Researcher: The target is the Knr4/Smi1-like domain-containing protein from Planctopirus hydrillae.

Target sequence: MEHLVLHEGASVAAIAEIECHLGKSLPALYVELMIRSSGIEGFLGEAEYLTLWPLENLVELNEGYGVCHFAPGIWLFGSNGGGTGYGFDLRRDGMPVVEAPFIGLSLDEVVPRGNSFGEFLRSLQSG

Starting minibinder: SASPALIEESVRLLMEQGLSEESARKLVAFHLSLHPFIGPDEMRSTFSDPEVVRRLRKQYEKAQQ

Predicted starting complex, target first:
């Protein structure tokens, strides 16, 4: 984790609260990472910045961006440090990762980013 | 919060793209309601980019439904 800022890990109870809120289980690799550090920011490779938001902020951030209204079925978990948000597509099996712009958010602007959270992370490392 | 000067600049940028003053002001207000702490450089980038403006207008129309 060469260029990552790490934080206190999430509790199992905090994970369960998000899963209850969503009505779905979160991807195992994402859960494992959040338990180790709830909130991560930095570069995984040379070109791509990643912010994974702390679990305690996720509900408020998704509400603030109006995700349920503008992009129903998407759950944002982070960003590229700029105008692109990353999220899980709750409408599809396996919770693939998608990206979408924060400004002008709509389902029409949601684009595939990885078939799984692990694939997504590997794509950031490959740059 | 965006300064009055930044708001007027944003309205001008939108009007240069063909929006009426009324529509421009409504769109700027809508954007700020979702992004209250957006910085001046990002706000200028938003309203000077026709593709971003197109996305924001579409989002605004959905919010009115």
């Amino acid at each position: 984790m060469e260029h990552l800022v790490l934080h206190e890990g999430a509790s199992v109870a905090a994970i369960a609260e998000i899963e209850c809120h969503l009505g779905k289980s979160l991807p195992a690799l994402y859960v494992e990472l959040m338990i180790r550090s709830s909130g991560i920011e930095g570069f995984l490779g040379e070109a791509e910045y990643l912010t994974l938001w702390p679990l305690e902020n996720l509900v408020e951030l998704n509400e603030g961006y109006g995700v349920c209204h503008f992009a129903p079925g998407i759950w944002l978990f982070g960003s590229n440090g700029g105008g692109t948000g990353y999220g899980f597509d709750l409408r599809r099996d396996g919770m693939p990762v998608v990206e979408a712009p924060f400004i002008g958010l709509s389902l029409d602007e949601v684009v595939p980013r990885g078939n799984s959270f692990g694939e997504f992370l590997r794509s950031l490392q490959s740059g | 919060s965006a300064s009055p000067a930044l708001i007027e600049e944003s309205v001008r940028l939108l009007m240069e793209q063909g929006l009426s003053e009324e529509s421009a002001r409504k769109l700027v207000a809508f954007h700020l309601s979702l992004h209250p702490f957006i910085g001046p450089d990002e706000m200028r980038s938003t309203f000077s980019d026709p593709e971003v403006v197109r996305r924001l207008r579409k989002q605004y129309e959905k919010a009115q439904q």

Modeller: Every structure and outcome here is a computed prediction, not an experimental measurement.

Researcher: If the binder carried R55->L and K62->F, would its predicted binding get stronger?

Modeller: No, it would weaken sharply, leaving no reliable pose. Both sit in binder helix 4. K62 touches target F70, while R55 lies against target P101, G104 and E109 and hydrogen-bonds to the I103 backbone. Leucine cannot make that bond, though either mutation could be responsible.

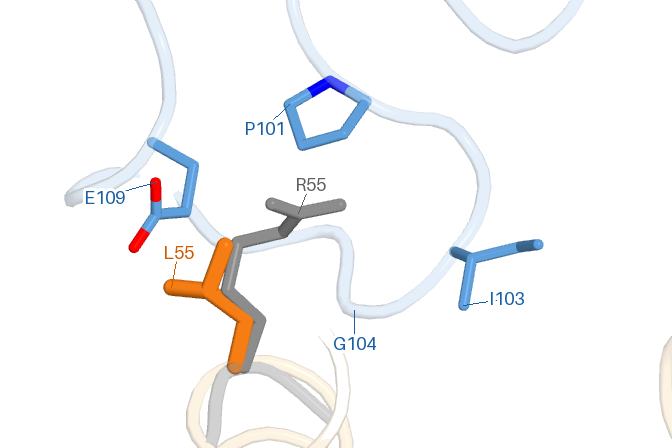
R55->L overlaid on the earlier pose near target P101, I103, G104 and E109, with the old side chain gray, the new one orange and target residues blue. Dashes in these pictures mark polar contacts in a single prediction; only those that persist from model to model count as bonds in the text.

Researcher: Would you expect L34->V with L56->Y to loosen the binder's hold?

Modeller: Yes, the predicted hold loosens greatly, and placement becomes uncertain. L34, in helix 2, rests on target F70; L56, in helix 4, grazes target I103 and G104. Valine may fall short, or tyrosine may crowd the target's loop.

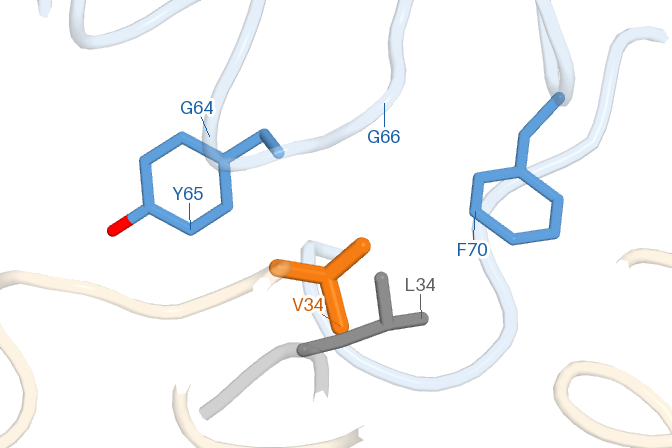
L34->V beside target G64, Y65, G66 and F70.

Researcher: What do L34->Y and K62->T do to binding?

Modeller: Nothing notable; predicted binding holds steady. Both still touch target F70, and the larger Y34 also reaches Y65 and G66. However, binder T46 leaves target I103, and binder Q59 loses its hydrogen bond to the target's L105 backbone. Gains and losses may cancel.

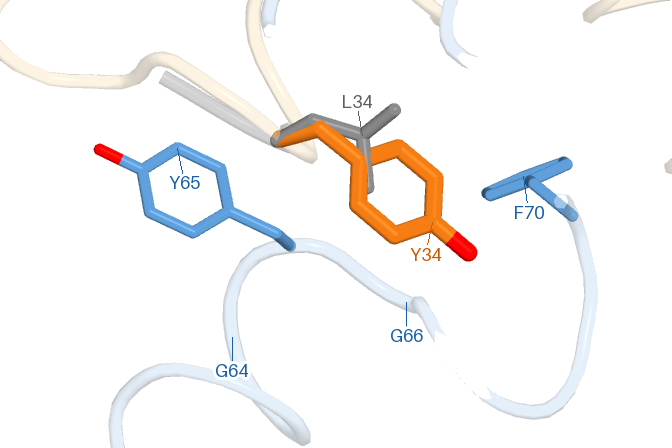
L34->Y beside target G64, Y65, G66 and F70.

Researcher: Relative to the running best, would E42->R with R55->P raise or lower binding?

Modeller: Lower it substantially, most likely; no convincing complex emerges. E42, in helix 3, only brushes target I103. Proline removes R55's hydrogen-bonding side chain and could distort helix 4, but the charge reversal at 42 may also matter.

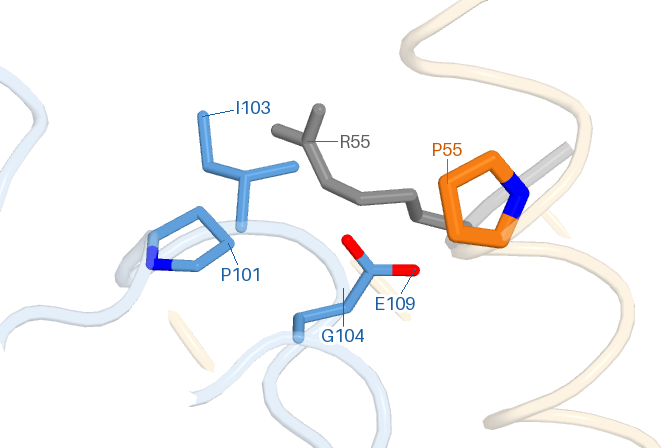
R55->P overlaid on the earlier pose near target P101, I103, G104 and E109.

Researcher: Would F37->E make binding stronger?

Modeller: No, predicted binding stays about the same. Neither residue at this binder loop position keeps consistent contact with the target, which may explain the tolerance.

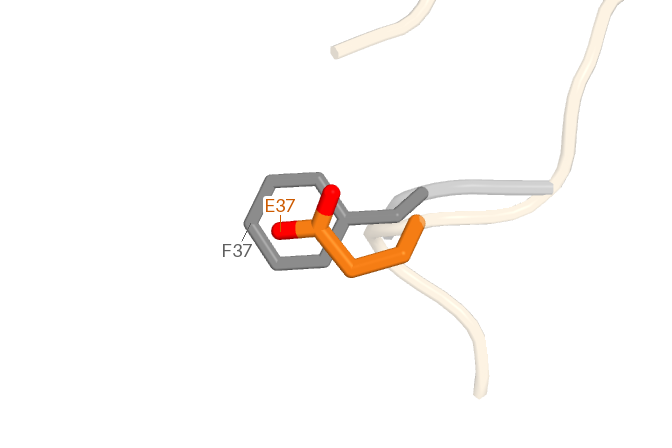
F37->E, with no target residue close enough to draw.

Researcher: Would K26->E with H35->F loosen the hold?

Modeller: No, the modelled hold is essentially unchanged. Position 26, in helix 2, has no lasting target contact either way. In the following loop, phenylalanine meets target Y65, F102 and I103 just as H35 does, so either ring seems to suit that hydrophobic patch.

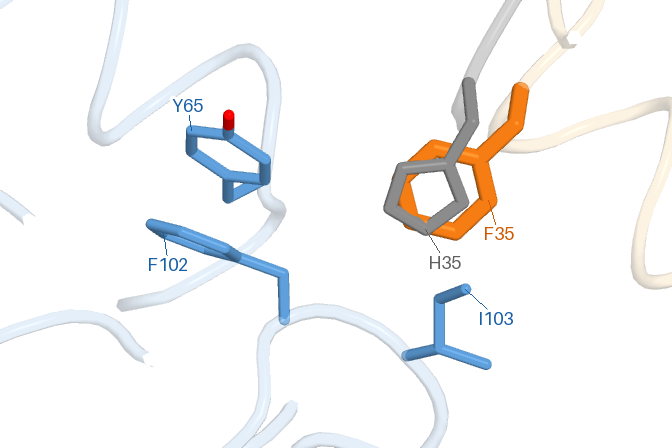
H35->F beside target Y65, F102 and I103.

Researcher: What do L34->F and L56->Q do?

Modeller: They weaken predicted binding severely, with no dependable pose. L34 normally touches target F70, but tyrosine is tolerated at 34, so an aromatic ring alone seems an unlikely cause. Polar glutamine at 56, beside target I103, is suspect, though not isolated.

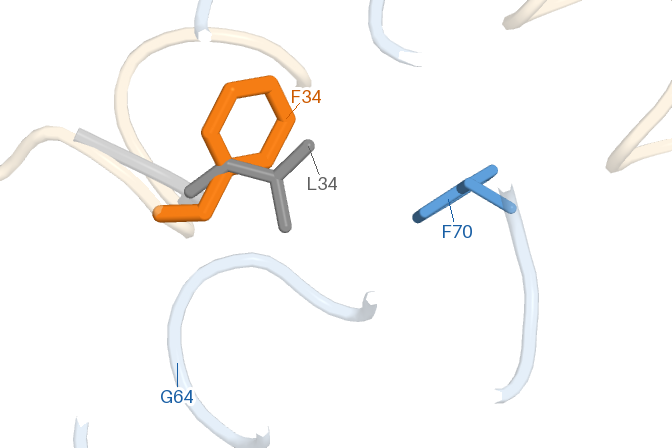
L34->F overlaid on the earlier pose near target G64 and F70.

Researcher: Should K58->L raise or lower binding?

Modeller: Lower it by a lot, most likely, and the pose becomes unreliable. K58, in helix 4, lies against target D108 and forms a salt bridge with it. Leucine has no charge to offer, and since it is the only mutation, that pairing appears important.

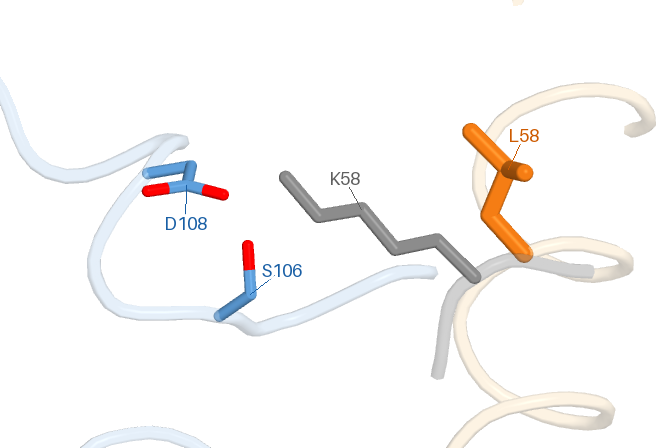
K58->L beside target S106 and D108.

Researcher: If the binder carried H35->K and R55->D, would it bind more strongly?

Modeller: No, it is predicted to bind far more weakly, without a settled position. Lysine replaces a ring with a charge at the target's Y65, F102 and I103 patch, while aspartate puts negative charge near target E109. Either could be costly.

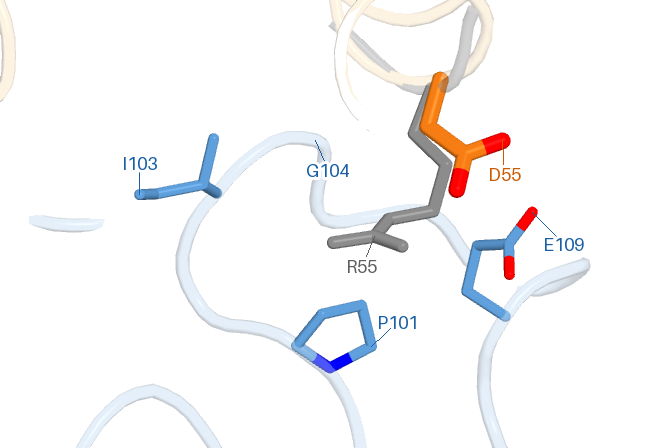
R55->D overlaid on the earlier pose near target P101, I103, G104 and E109.

Researcher: Would you expect L34->M with H35->F to loosen the hold?

Modeller: No, the predicted hold tightens, and this variant becomes the running best. Flexible M34 lies against target Y65 instead of F70, while F35 keeps Y65, F102 and I103. Binder I38 gains target I103, and binder K62 gains a backbone hydrogen bond with target H69. Binder F30 loses target F70, and binder Q59 its bond to target L105. H35->F makes little difference alongside K26->E, which hints at methionine, but the pair may work together.

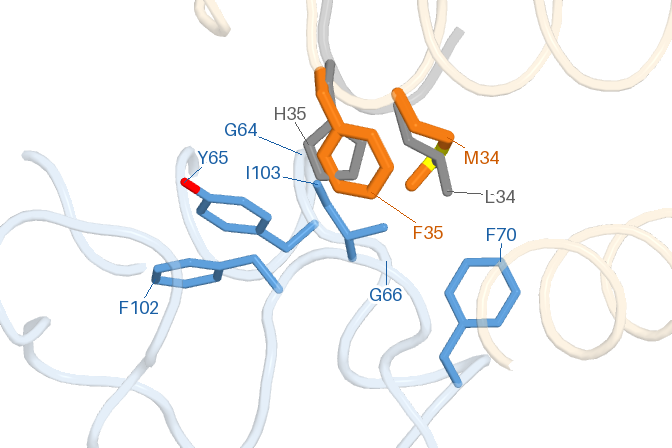
L34->M and H35->F beside target G64, Y65, G66, F70, F102 and I103.

Researcher: What do F35->E and L56->V do to that design?

Modeller: They weaken predicted binding greatly, leaving its placement unresolved. Glutamate brings charge to the hydrophobic patch of target Y65, F102 and I103. L56 now rests on target I103, and valine is shorter and less suited to a helix. Both could contribute.

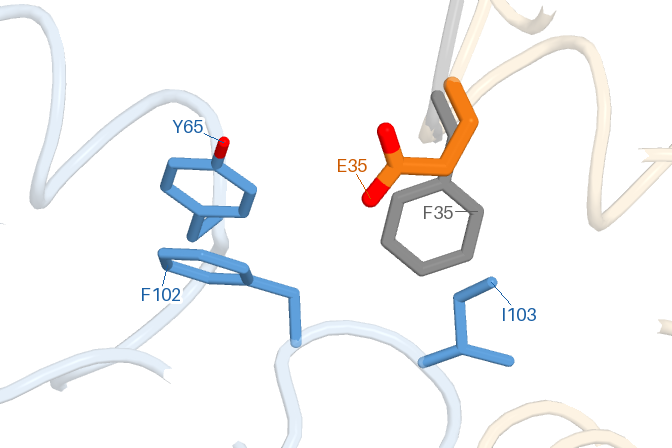
F35->E overlaid on the earlier pose near target Y65, F102 and I103.

Researcher: Would M34->I with Q59->L raise or lower binding?

Modeller: Lower it steeply, most likely, with no trustworthy pose. Q59, in helix 4, touches target F70 and G104 and hydrogen-bonds to the G104 backbone, which leucine's side chain cannot do. Branched isoleucine may also fit target Y65 less well than methionine.

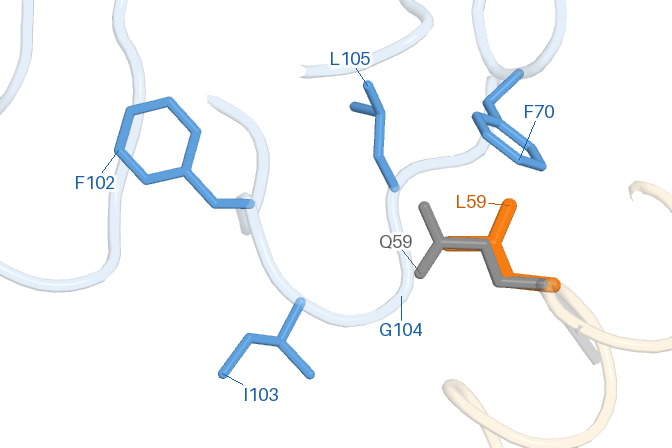
Q59->L overlaid on the earlier pose near target F70 and F102 through L105.

Researcher: Would F37->Y with Q59->Y strengthen binding?

Modeller: No, predicted binding falls dramatically and the arrangement is uncertain. Binder F37 now touches target Y65, so its added hydroxyl could matter. At 59, a bulky ring probably cannot reproduce glutamine's bond to target G104.

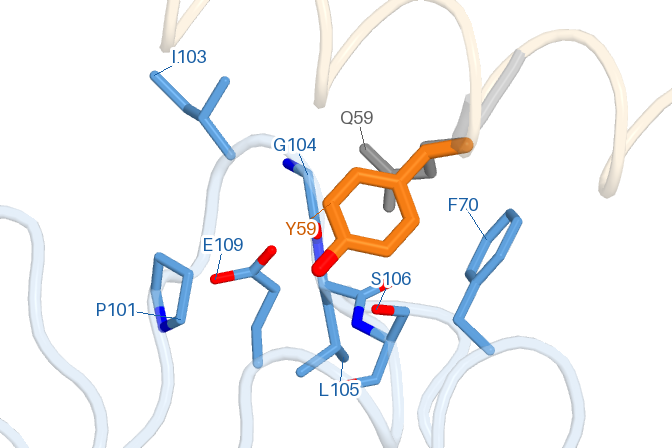
Q59->Y overlaid on the earlier pose near target F70, P101, I103 through S106, and E109.

Researcher: Would R55->K with L56->D loosen the hold?

Modeller: Yes, the modelled hold loosens drastically, with no clear docking. Lysine keeps the charge near target E109 but lacks arginine's broad guanidinium group, so it may miss the target's I103 backbone. Aspartate, meanwhile, replaces a hydrophobic neighbour of I103 with a charged one. Their effects cannot be separated.

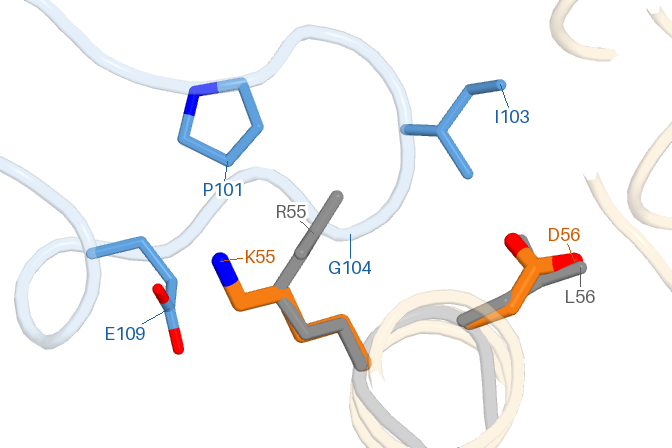
R55->K and L56->D overlaid on the earlier pose near target P101, I103, G104 and E109.

Researcher: What do H31->G and Q59->N do?

Modeller: They weaken predicted binding heavily, and no credible pose remains. H31, in helix 2, only skims target I103, but glycine could destabilize the helix. Asparagine keeps Q59's amide on a shorter arm, perhaps too short to reach target G104.

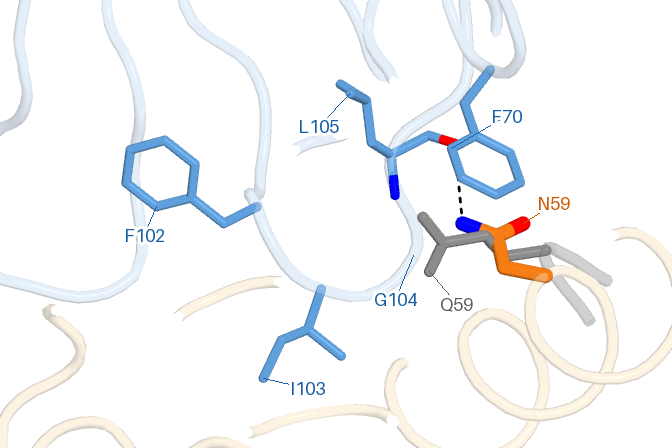
Q59->N beside target F70 and F102 through L105.

Researcher: Would R55->W with Q59->M raise or lower binding?

Modeller: Lower it considerably, most likely; the binder cannot be placed reliably. These mutations remove the guanidinium and amide that bond to the target backbone at I103 and G104. Hydrophobic bulk apparently does not compensate.

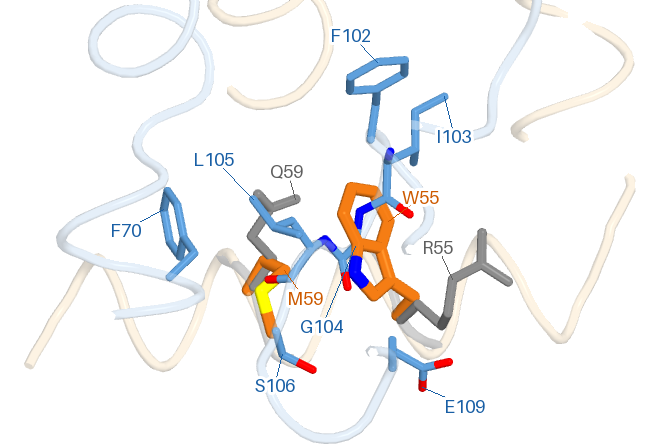
R55->W and Q59->M overlaid on the earlier pose near target F70, F102 through S106, and E109.

Researcher: Would E42->R alone make binding stronger?

Modeller: No, it is predicted to be much weaker, with the pose in doubt. E42 only just reaches target G83 here, so the contacts do not explain the loss. It does mean proline need not be the sole culprit in the earlier E42->R variant.

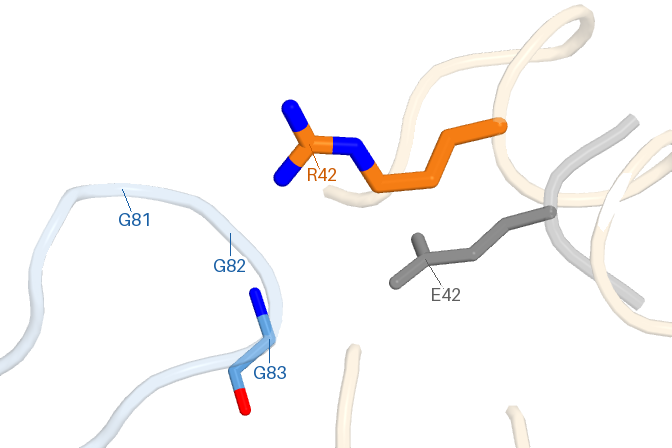
E42->R beside target G81, G82 and G83.

Researcher: Would you expect R55->Y with L56->Y to loosen the hold?

Modeller: Yes, the predicted hold is far looser, with no well-defined complex. R55's backbone bond and L56's nonpolar contact both involve target I103. Adjacent tyrosines may crowd that loop, and they remove the positive charge near target E109.

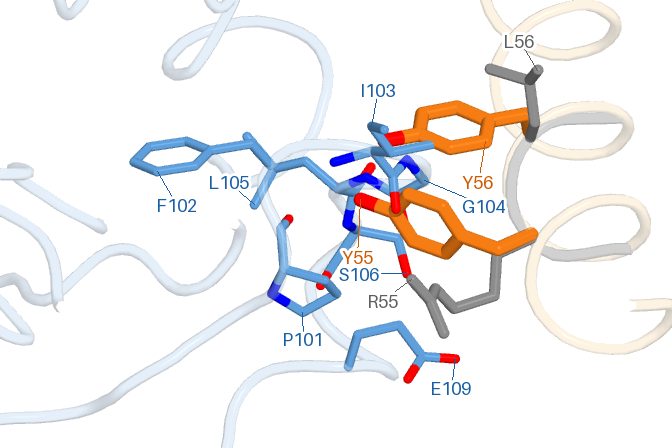
R55->Y and L56->Y overlaid on the earlier pose near target P101 through S106 and E109.

Researcher: What does H31->L do to binding?

Modeller: It strengthens predicted binding greatly and becomes the running best. Where histidine only skims target I103, leucine settles against it. Binder E42 also gains contact with I103, while I38, T46 and L56 lose theirs. A nonpolar, helix-friendly side chain plausibly suits this spot better, and no other mutation shares the credit.

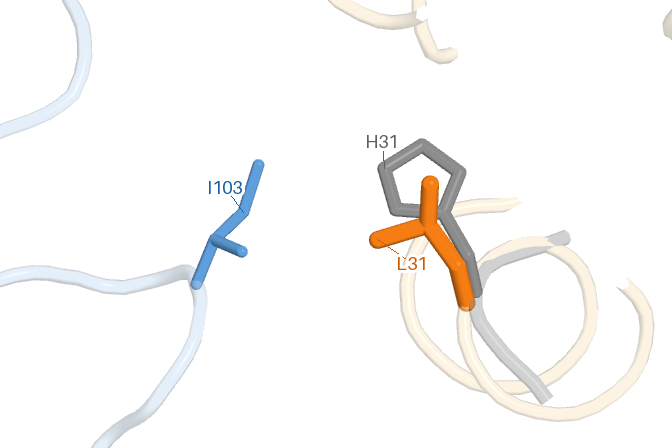
H31->L beside target I103.

Researcher: Which design is best overall?

Modeller: The one carrying H31->L, L34->M and H35->F. It is predicted to bind far better than the start, with a confidently modelled interface in which M34 touches both target Y65 and F70.

Final sequence: SASPALIEESVRLLMEQGLSEESARKLVAFLLSMFPFIGPDEMRSTFSDPEVVRRLRKQYEKAQQ

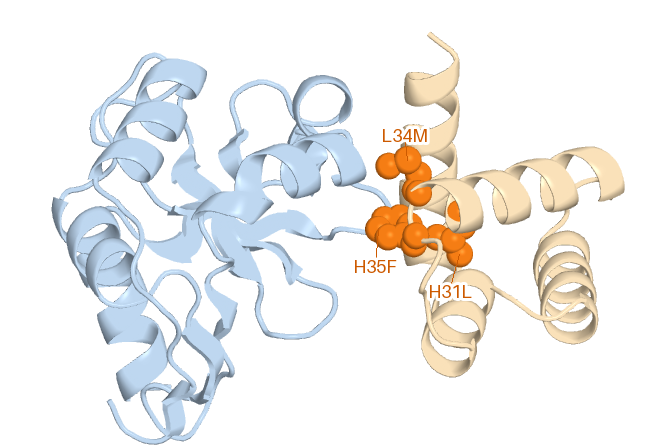
The whole final complex, with the target pale blue, the binder pale orange and side chains that differ from the start as orange spheres.

Researcher: What does this target want from a binder?

Modeller: The predictions favor hydrophobic cover for target Y65, F70, F102 and I103: leucine at binder position 31, methionine at 34 and a ring at 35. Along helix 4, they favor R55 and Q59 bonding to the target backbone at I103 and G104, and R54 and K58 pairing with target E109 and D108. Binder K62 and A63 add contact with target F70, and K62 also meets H69.

They disfavor leucine at 58 and arginine at 42, each very damaging alone. Replacing R55, L56 or Q59, or putting lysine or glutamate at 35, also looks risky, although that evidence comes entirely from paired mutations. The predictions favor improving the nonpolar fit around helix 2 while preserving helix 4's hydrogen bonds and salt bridges.